A surface that mixes greasy side chains, acidic groups and the exposed backbone of a strand poses an awkward chemical problem: a binder has to cover the nonpolar parts without leaving buried polar groups short of partners. The site here, on a FabA/FabZ beta-hydroxyacyl-(acyl-carrier-protein) dehydratase from Desulfuromonas, offered that mixture to an 81-residue minibinder. All structures and binding effects below are model predictions, and experiments might show something different.

Target sequence: MTSTTITMALPMAAQKLLPHRPPMLLVDALVAFTPGCGTVVSEVHAEDLFVCEDGSLEPVAFIELIAQSYAAIKGYEDTLNGVPVREGFLVGGRQVKLLSKAHVGDRLTIDIETSGQLEGFCVVDGVVRCEEEILAEGSIKLWIRD

Starting binder: NLFEEVKEKLTGIGVNFDREPTPEEVKKIKKFAREESKKLEKKSPEERDDEKLIFVLLAFILAYSFAAKNQKRVASLFRLQ

In silico complex, binder last:
């Protein structure tokens, strides 16, 4: 049995790639993948945990969107390579810019690029867009256990 | 460890982590995180401290994890500890 013919077609629902479940699962699907990189999509819903009463998304939620998008890309890559999914921990951010707010009904794209790995530490660059507008960008630092 | 720093700060405002926080304590965490978020929003993107942004995010995640009874995911992206 090969994993490429049955389980790995894109777009793939994020719940197949992440251990997160509602209400903590914040991303919808992985839609593009190359090793270490990819694009994830998410629509903002009124019921989402990070959505305020005024319909805006908490700006720091963009950082979690980047983190979950990377986790989806990593889960997809690990599954393709036939290796166990490892634990990863958010340990920091670098040059994180929260530029504009998202609102209920916005369809977001999250573009991810892994920029470096050293001894279990990983730096991941992310850009969150709504249509042509960049809403947030920056890097997150992760520690990947074993 | 940012997660432990978040818990220490929240203990300072009356949240008890020696047991599962009560619904009232969860509300305190969420309110604290929202107040800190509003302070950050008043600054330009260039003036915001990366460590503070991550701190506020983790405070929100902690509150939501307790509310959802999924506390083991606060610091992990892939698997609960």
């Amino acid at each position: 049995m090969t994993s490429t013919t049955i389980t790995m077609a894109l777009p793939m629902a994020a719940q197949k790639l992440l251990p997160h479940r509602p209400p903590m699962l914040l991303v919808d699907a992985l839609v593009a993948f190359t090793p270490g990189c990819g694009t994830v999509v998410s629509e903002v819903h009124a019921e989402d945990l990070f959505v305020c009463e005024d319909g805006s998304l908490e700006p720091v939620a963009f950082i979690e969107l980047i983190a979950q998008s990377y986790a989806a890309i990593k889960g997809y890559e690990d599954t393709l390579n036939g290796v166990p999914v490892r634990e990863g921990f958010l340990v920091g951010g670098r040059q994180v810019k929260l530029l504009s707010k998202a609102h209920v009904g916005d369809r977001l794209t999250i573009d991810i690029e892994t920029s470096g790995q050293l001894e279990g530490f990983c730096v991941v660059d992310g850009v969150v867009r709504c249509e042509e507008e960049i809403l947030a960008e920056g890097s997150i630092k992760l520690w990947i256990r074993d | 460890n940012l997660f432990e720093e978040v818990k220490e700060k929240l203990t300072g405002i009356g949240v008890n982590f020696d047991r599962e926080p009560t619904p009232e304590e969860v509300k305190k965490i969420k309110k604290f995180a929202r107040e800190e978020s509003k302070k950050l929003e008043k600054k330009s993107p260039e003036e915001r401290d990366d460590e503070k942004l991550i701190f506020v995010l983790l405070a929100f995640i902690l509150a939501y994890s307790f509310a959802a009874k999924n506390q083991k995911r606060v610091a992990s992206l892939f698997r609960l500890q």

The binder's third helix supplied most of the starting interface, laying Ile54, Leu57, Phe60 and Tyr64 across a patch that included target Leu49, Phe50, Val60 and Ile63. Binder Arg48 and Asp50 hydrogen-bonded to the target's backbone, while Arg34 and Ser37, on the binder's second helix, engaged target Glu58.

The first variant, Phe60→Asn with Ala75→Gly, was predicted to lose much of its binding strength against the starting design. Phe60 had rested against target Phe50, Glu58 and Val60, whereas asparagine reached only Phe50. A small polar amide probably covered this patch poorly, although the loop glycine also gave up a faint contact with the target.

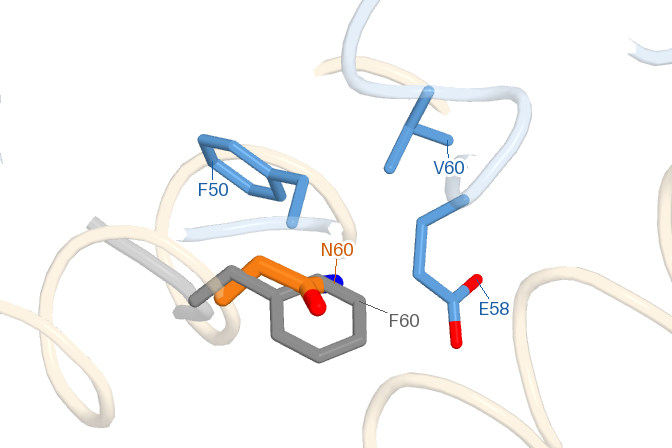
Phe60→Asn beside target Phe50, Glu58 and Val60, with the old side chain gray, the new one orange and target residues blue. In every panel, a dashed line is a polar contact in that particular model; some don't hold up in repeat predictions, and the text doesn't count them.

Under Arg48→Gln and Ile54→Phe, predicted binding was worse. Glutamine kept the loop's hydrogen bond to the backbone of target Leu98, and phenylalanine met the same target residues as isoleucine: Ile63, Leu90, Gly92 and Gly93. However, the binder shifted and its Leu57 and Ile61 left target Glu64, suggesting that the ring needed extra room.

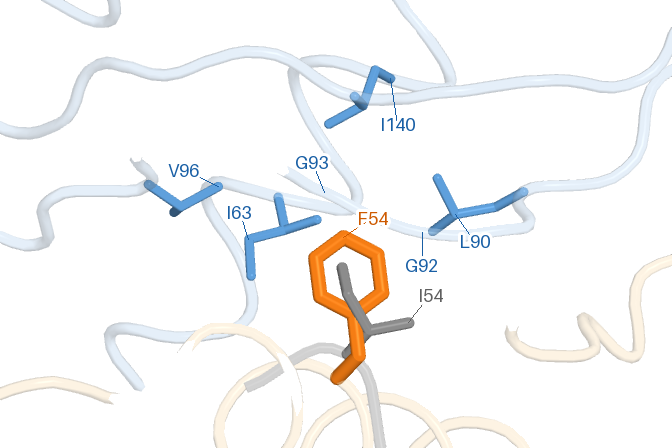
Ile54→Phe among target Ile63, Leu90, Gly92 and Gly93.

Applied to the running best, Leu53→Phe and Arg79→Lys strongly disfavored binding in the model. The ring on the third helix added target Val60 and Ile63 to leucine's contacts, and lysine, in the tail, settled against target Phe89. But the binder moved, breaking hydrogen bonds to the backbone of target Gln95 and Leu98, a cost that may have outweighed the new packing.

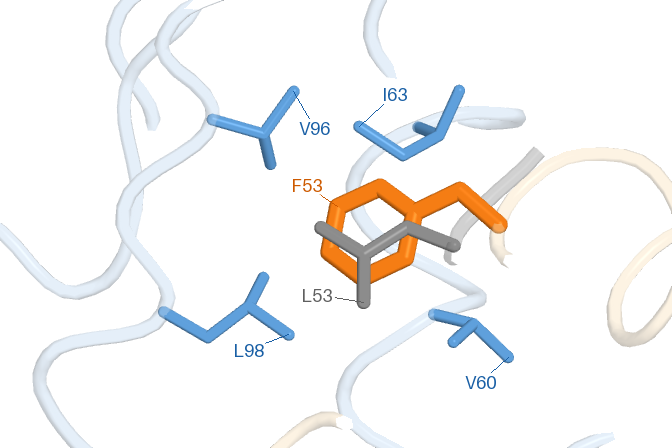
Leu53→Phe with target Val60, Ile63, Val96 and Leu98.

The variant carrying Arg48→Leu and Leu57→Phe made a far weaker predicted interaction than the running best. The hydrogen bond from binder position 48 to target Leu98 disappeared, while position 57, at the center of the interface, traded target Phe50 for Leu90 as the binder repositioned. Either change could have been responsible.

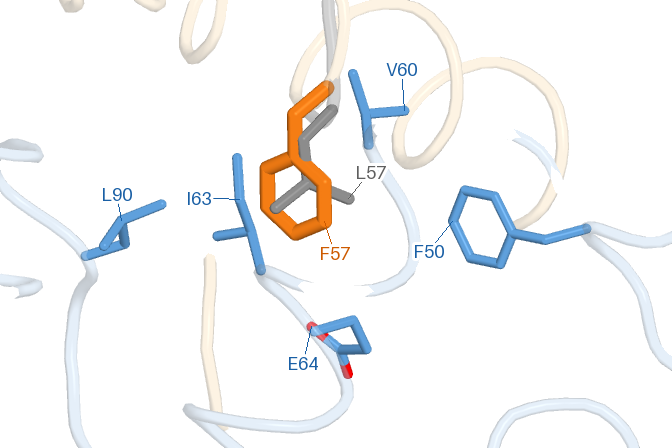
Leu57→Phe surrounded by target Phe50, Val60, Ile63, Glu64 and Leu90.

With Arg48→Phe and Val56→Met, computed binding was far worse. Arginine had bonded to the backbone of target Leu98, and valine, on the third helix, had touched target Val60. The variant could not be placed reliably on the target, so there were no new contacts to explain the loss.

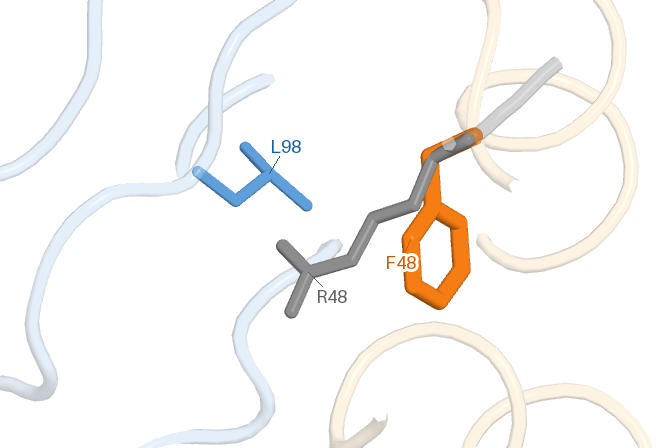
Arg48→Phe near target Leu98, with the variant laid onto the earlier design's pose.

Introducing Asp50→Glu and Ser76→Arg disfavored predicted binding. At the start of the third helix, glutamate preserved aspartate's hydrogen bonds to the backbone of target Gln95 and Val96 but no longer nestled against Gly93 and Val96. The new tail arginine landed near target Arg21, so both poorer fit and charge repulsion were plausible causes.

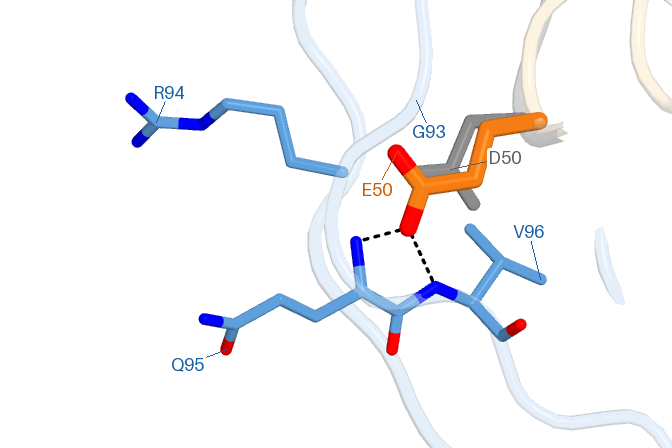
Asp50→Glu alongside target Gly93, Arg94, Gln95 and Val96.

The Phe60→Trp and Gln81→Ser variant lost a great deal of modelled strength against the running best. Tryptophan held on to target Phe50 and Glu58 but not Val60, and binder Ile54 parted from target Leu90. The binder's last residue made no lasting contact in either form, which hinted that the bulky indole was the difficulty.

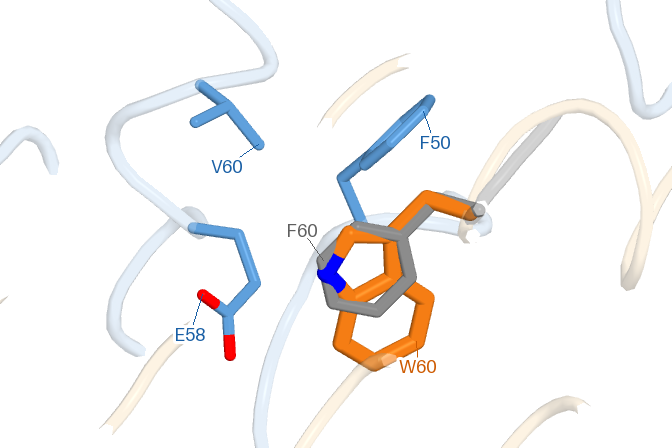
Phe60→Trp facing target Phe50, Glu58 and Val60.

Under Arg34→Pro and Tyr64→Ile, binding was predicted to be far worse, and no dependable arrangement of the complex emerged. Arginine had formed a salt bridge with target Glu58, while tyrosine had covered target Leu49 and Phe50 and bonded to the Leu49 backbone. Proline, lacking both the charge and a backbone NH, may also have disturbed the second helix.

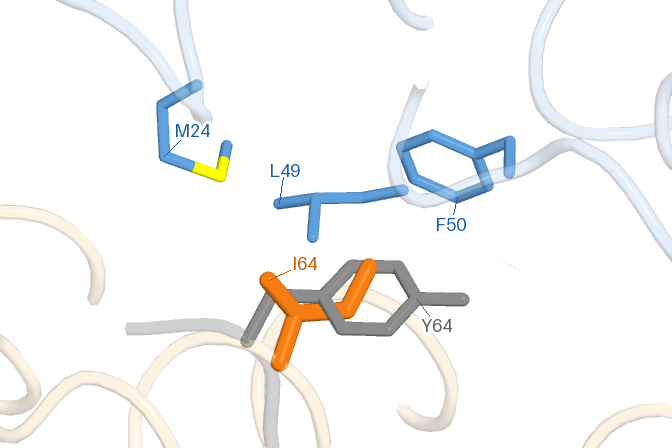
Tyr64→Ile with target Met24, Leu49 and Phe50.

Applied to the running best, Glu41→Met and Arg79→Lys favored predicted binding, and both were carried forward. On the second helix, Glu41 had made a salt bridge with target Lys101 but also sat near the negative target Glu58. Methionine kept the contact with target Pro59 and added Leu98, while Lys79 only grazed target Glu87. Exchanging repulsion for nonpolar packing was a reasonable explanation, though neither mutation was tested alone.

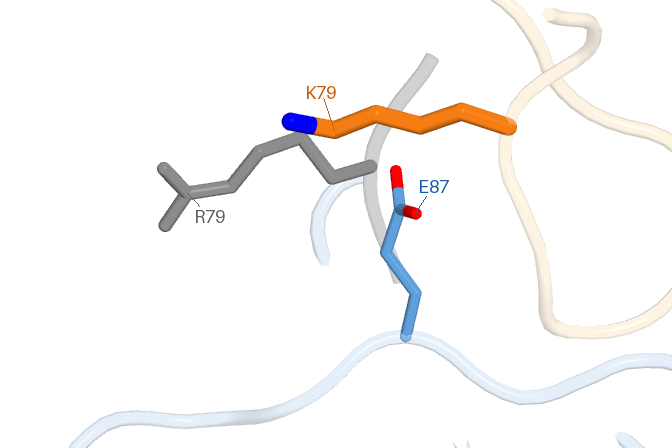
Arg79→Lys near target Glu87, with the old binder laid onto the new pose.

The variant with Phe60→Leu and Phe78→Tyr roughly kept the predicted strength of the new running best and was not adopted. Tyrosine in the tail merely brushed target Gly88, where phenylalanine had lain against Glu87, Gly88 and Leu142. Leucine lost target Val60, as asparagine and tryptophan had, so a nonpolar side chain of moderate size seemed to matter more than that particular contact.

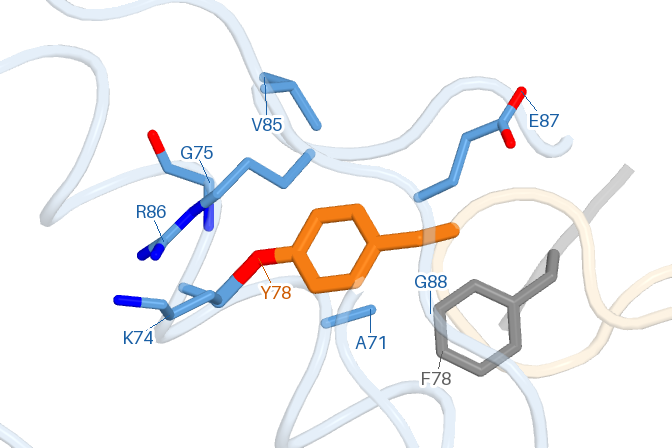
Phe78→Tyr with nearby target residues including Val85, Arg86, Glu87 and Gly88.

With Met41→Asn and Leu58→Val, modelled binding was far worse. Asparagine still met target Pro59 but no longer reached Leu98, and valine on the third helix lost a slight touch on target Leu90. This fitted a preference for a long nonpolar side chain at binder position 41, although valine's lower helix propensity could also have contributed.

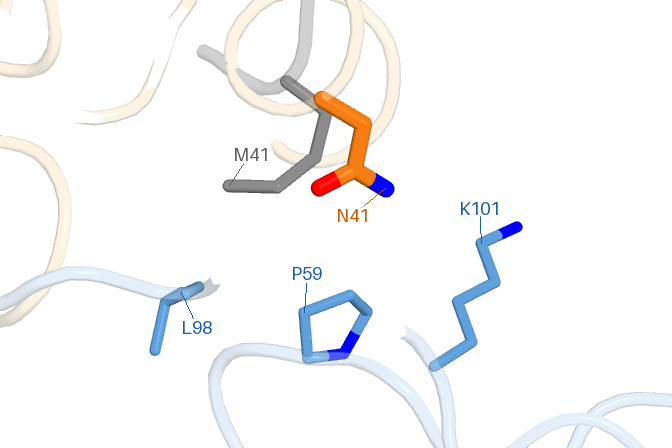
Met41→Asn beside target Pro59, Leu98 and Lys101.

Together, Asp49→Ser and Tyr64→Ile were about neutral for predicted binding, leaving the running best unchanged. Binder position 49, in a loop, had no stable partner before or after. Isoleucine gave up tyrosine's hydrogen bond but covered target Met24 as well as Leu49 and Phe50. Its tolerance here pointed toward proline as the likelier problem in the earlier pairing.

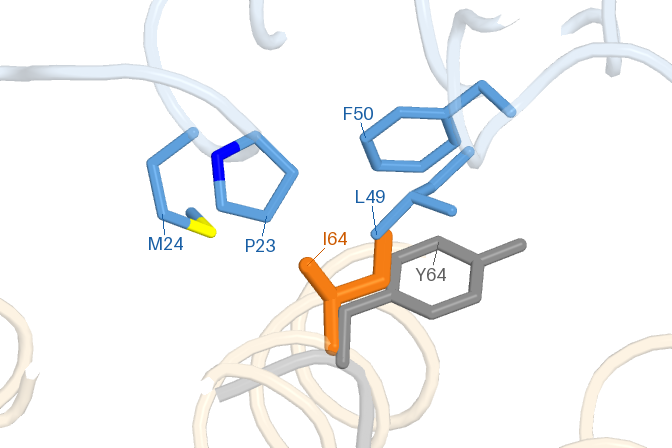
Tyr64→Ile among target Pro23, Met24, Leu49 and Phe50.

The interaction made by the Ala68→Ser and Leu77→Gln variant approximately matched the running best in computed strength, and neither mutation was retained. Serine loosened the third helix's contact with target Pro23, and glutamine left target Leu142 to skim Gly88 and Phe89. These peripheral nonpolar contacts apparently counted for little.

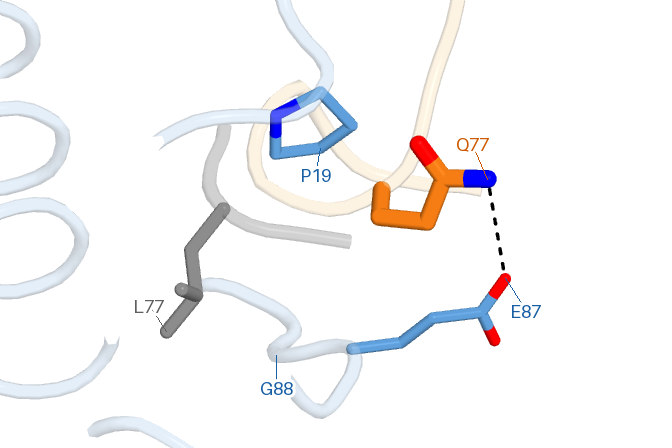
Leu77→Gln near target Pro19, Glu87 and Gly88, with the old binder superimposed on the new pose.

Under Glu46→Ser and Arg48→Tyr, both in the loop before the third helix, predicted binding was far worse. Serine dropped glutamate's contact with target Lys97, while tyrosine leaned on Lys97 and Leu98 and kept the hydrogen bond to the latter's backbone. Packing against target Val91, Gly93 and Val96 thinned elsewhere, suggesting that this bond alone could not preserve the surrounding fit.

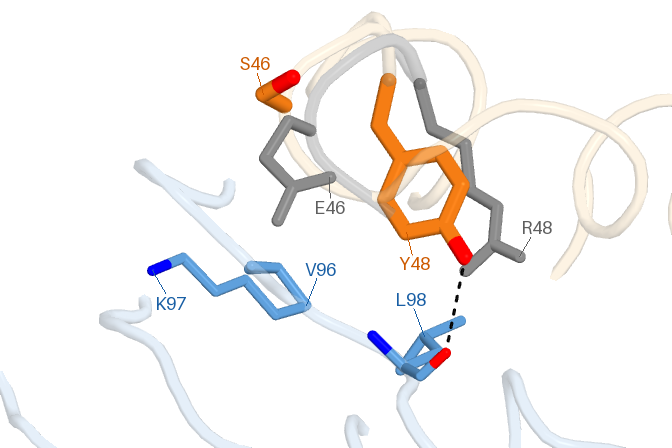
Arg48→Tyr and Glu46→Ser alongside target Val96, Lys97 and Leu98.

Applied to the running best, Glu4→Lys and Leu77→Phe were essentially binding-neutral in the model and were not kept. Position 4, on the binder's first helix, had no consistent contact with either charge. Phenylalanine exchanged target Leu142 for Pro19, Ala71 and Val85, perhaps one modest nonpolar resting place for another.

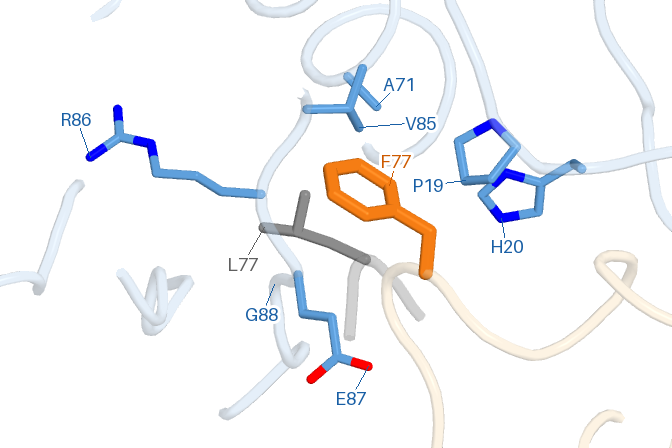
Leu77→Phe near target Pro19, Ala71 and Val85, with the old binder laid onto the new pose.

The variant combining Lys30→Phe and Leu77→Phe gained predicted strength over the running best and replaced it. Neither phenylalanine held a steady contact with the target, nor had Lys30 on the second helix, so direct contacts did not explain the gain. The binder shifted, however: its Tyr64 switched backbone partners from target Leu49 to Phe50, and its Val74 and Ala75 reached target Leu49 and Glu47, respectively. The pair may have acted indirectly, by changing where the tail lay.

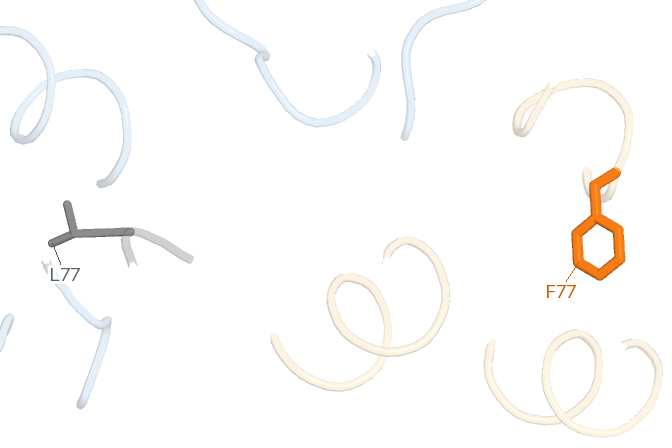
Leu77→Phe, with the old binder laid onto the new pose and no target residue close enough to draw.

With Ser37→Val and Ile54→Phe, computed binding was far worse. Valine touched target Val60 but had no hydroxyl to continue serine's hydrogen bond to Glu58. Phenylalanine added target Ile140, yet the binder moved and lost packing on target Val60, Glu64 and Val91. As before, a ring at binder position 54 seemed to unsettle its neighbors.

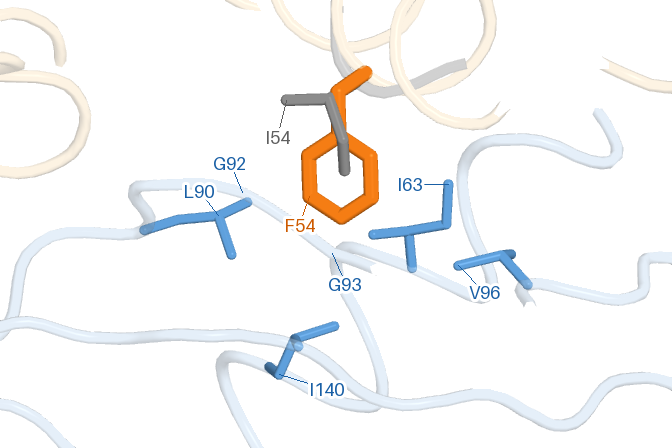
Ile54→Phe among target Ile63, Leu90, Gly92, Gly93 and Ile140.

Introducing Arg34→Ser and Tyr64→Lys into the running best disfavored predicted binding. Serine abandoned the salt bridge to target Glu58. Lysine stayed against target Leu49 and Phe50, but lost Met24 and moved the hydrogen bond back to the Leu49 backbone, while part of the binder's tail let go. The damage could have come from either site.

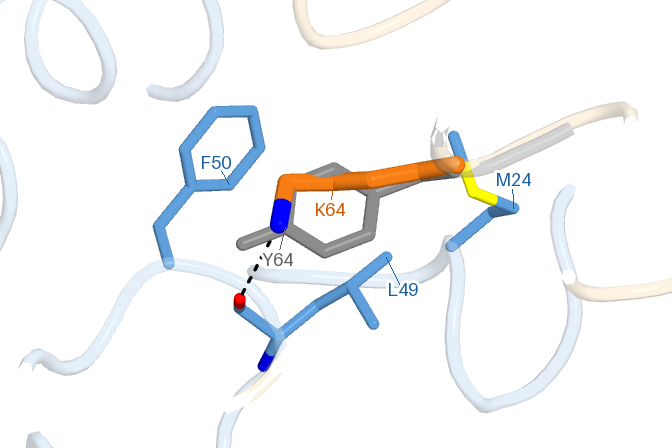
Tyr64→Lys beside target Met24, Leu49 and Phe50.

The best design overall carried Lys30→Phe, Glu41→Met, Leu77→Phe and Arg79→Lys. It was predicted to bind far better than the start, with a confidently modelled interface.

Final binder: NLFEEVKEKLTGIGVNFDREPTPEEVKKIFKFAREESKKLMKKSPEERDDEKLIFVLLAFILAYSFAAKNQKRVASFFKLQ

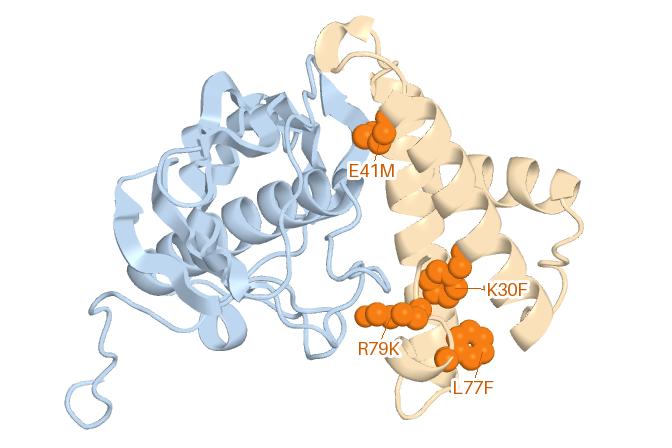
The whole final complex, with the target pale blue, the binder pale orange and side chains that differ from the start as orange spheres.

For this target, the predictions favored a nonpolar helical face of measured size. Binder Leu53, Ile54, Val56 and Leu57 covered the surface around target Val60, Ile63 and Val96, and every variant that enlarged one of them fared worse, though always alongside another mutation. Binder position 60 accepted phenylalanine or leucine against target Phe50, and position 64 accepted tyrosine or isoleucine.

Around that core, the favored binder kept Arg34 and Ser37 as partners for target Glu58, used Arg48 and Asp50 to bond to the target's backbone, and placed nonpolar Met41 against target Pro59 and Leu98. Its Phe30 and Phe77 helped as a pair for reasons that remained unclear, and its Lys79, Leu80 and Gln81 ended up along the target loop around Cys52 and Glu53. The predictions argued against crowding the central helix with bigger side chains, putting asparagine at binder position 41 or 60, bringing like charges together, and giving up the polar anchors at the rim for extra packing.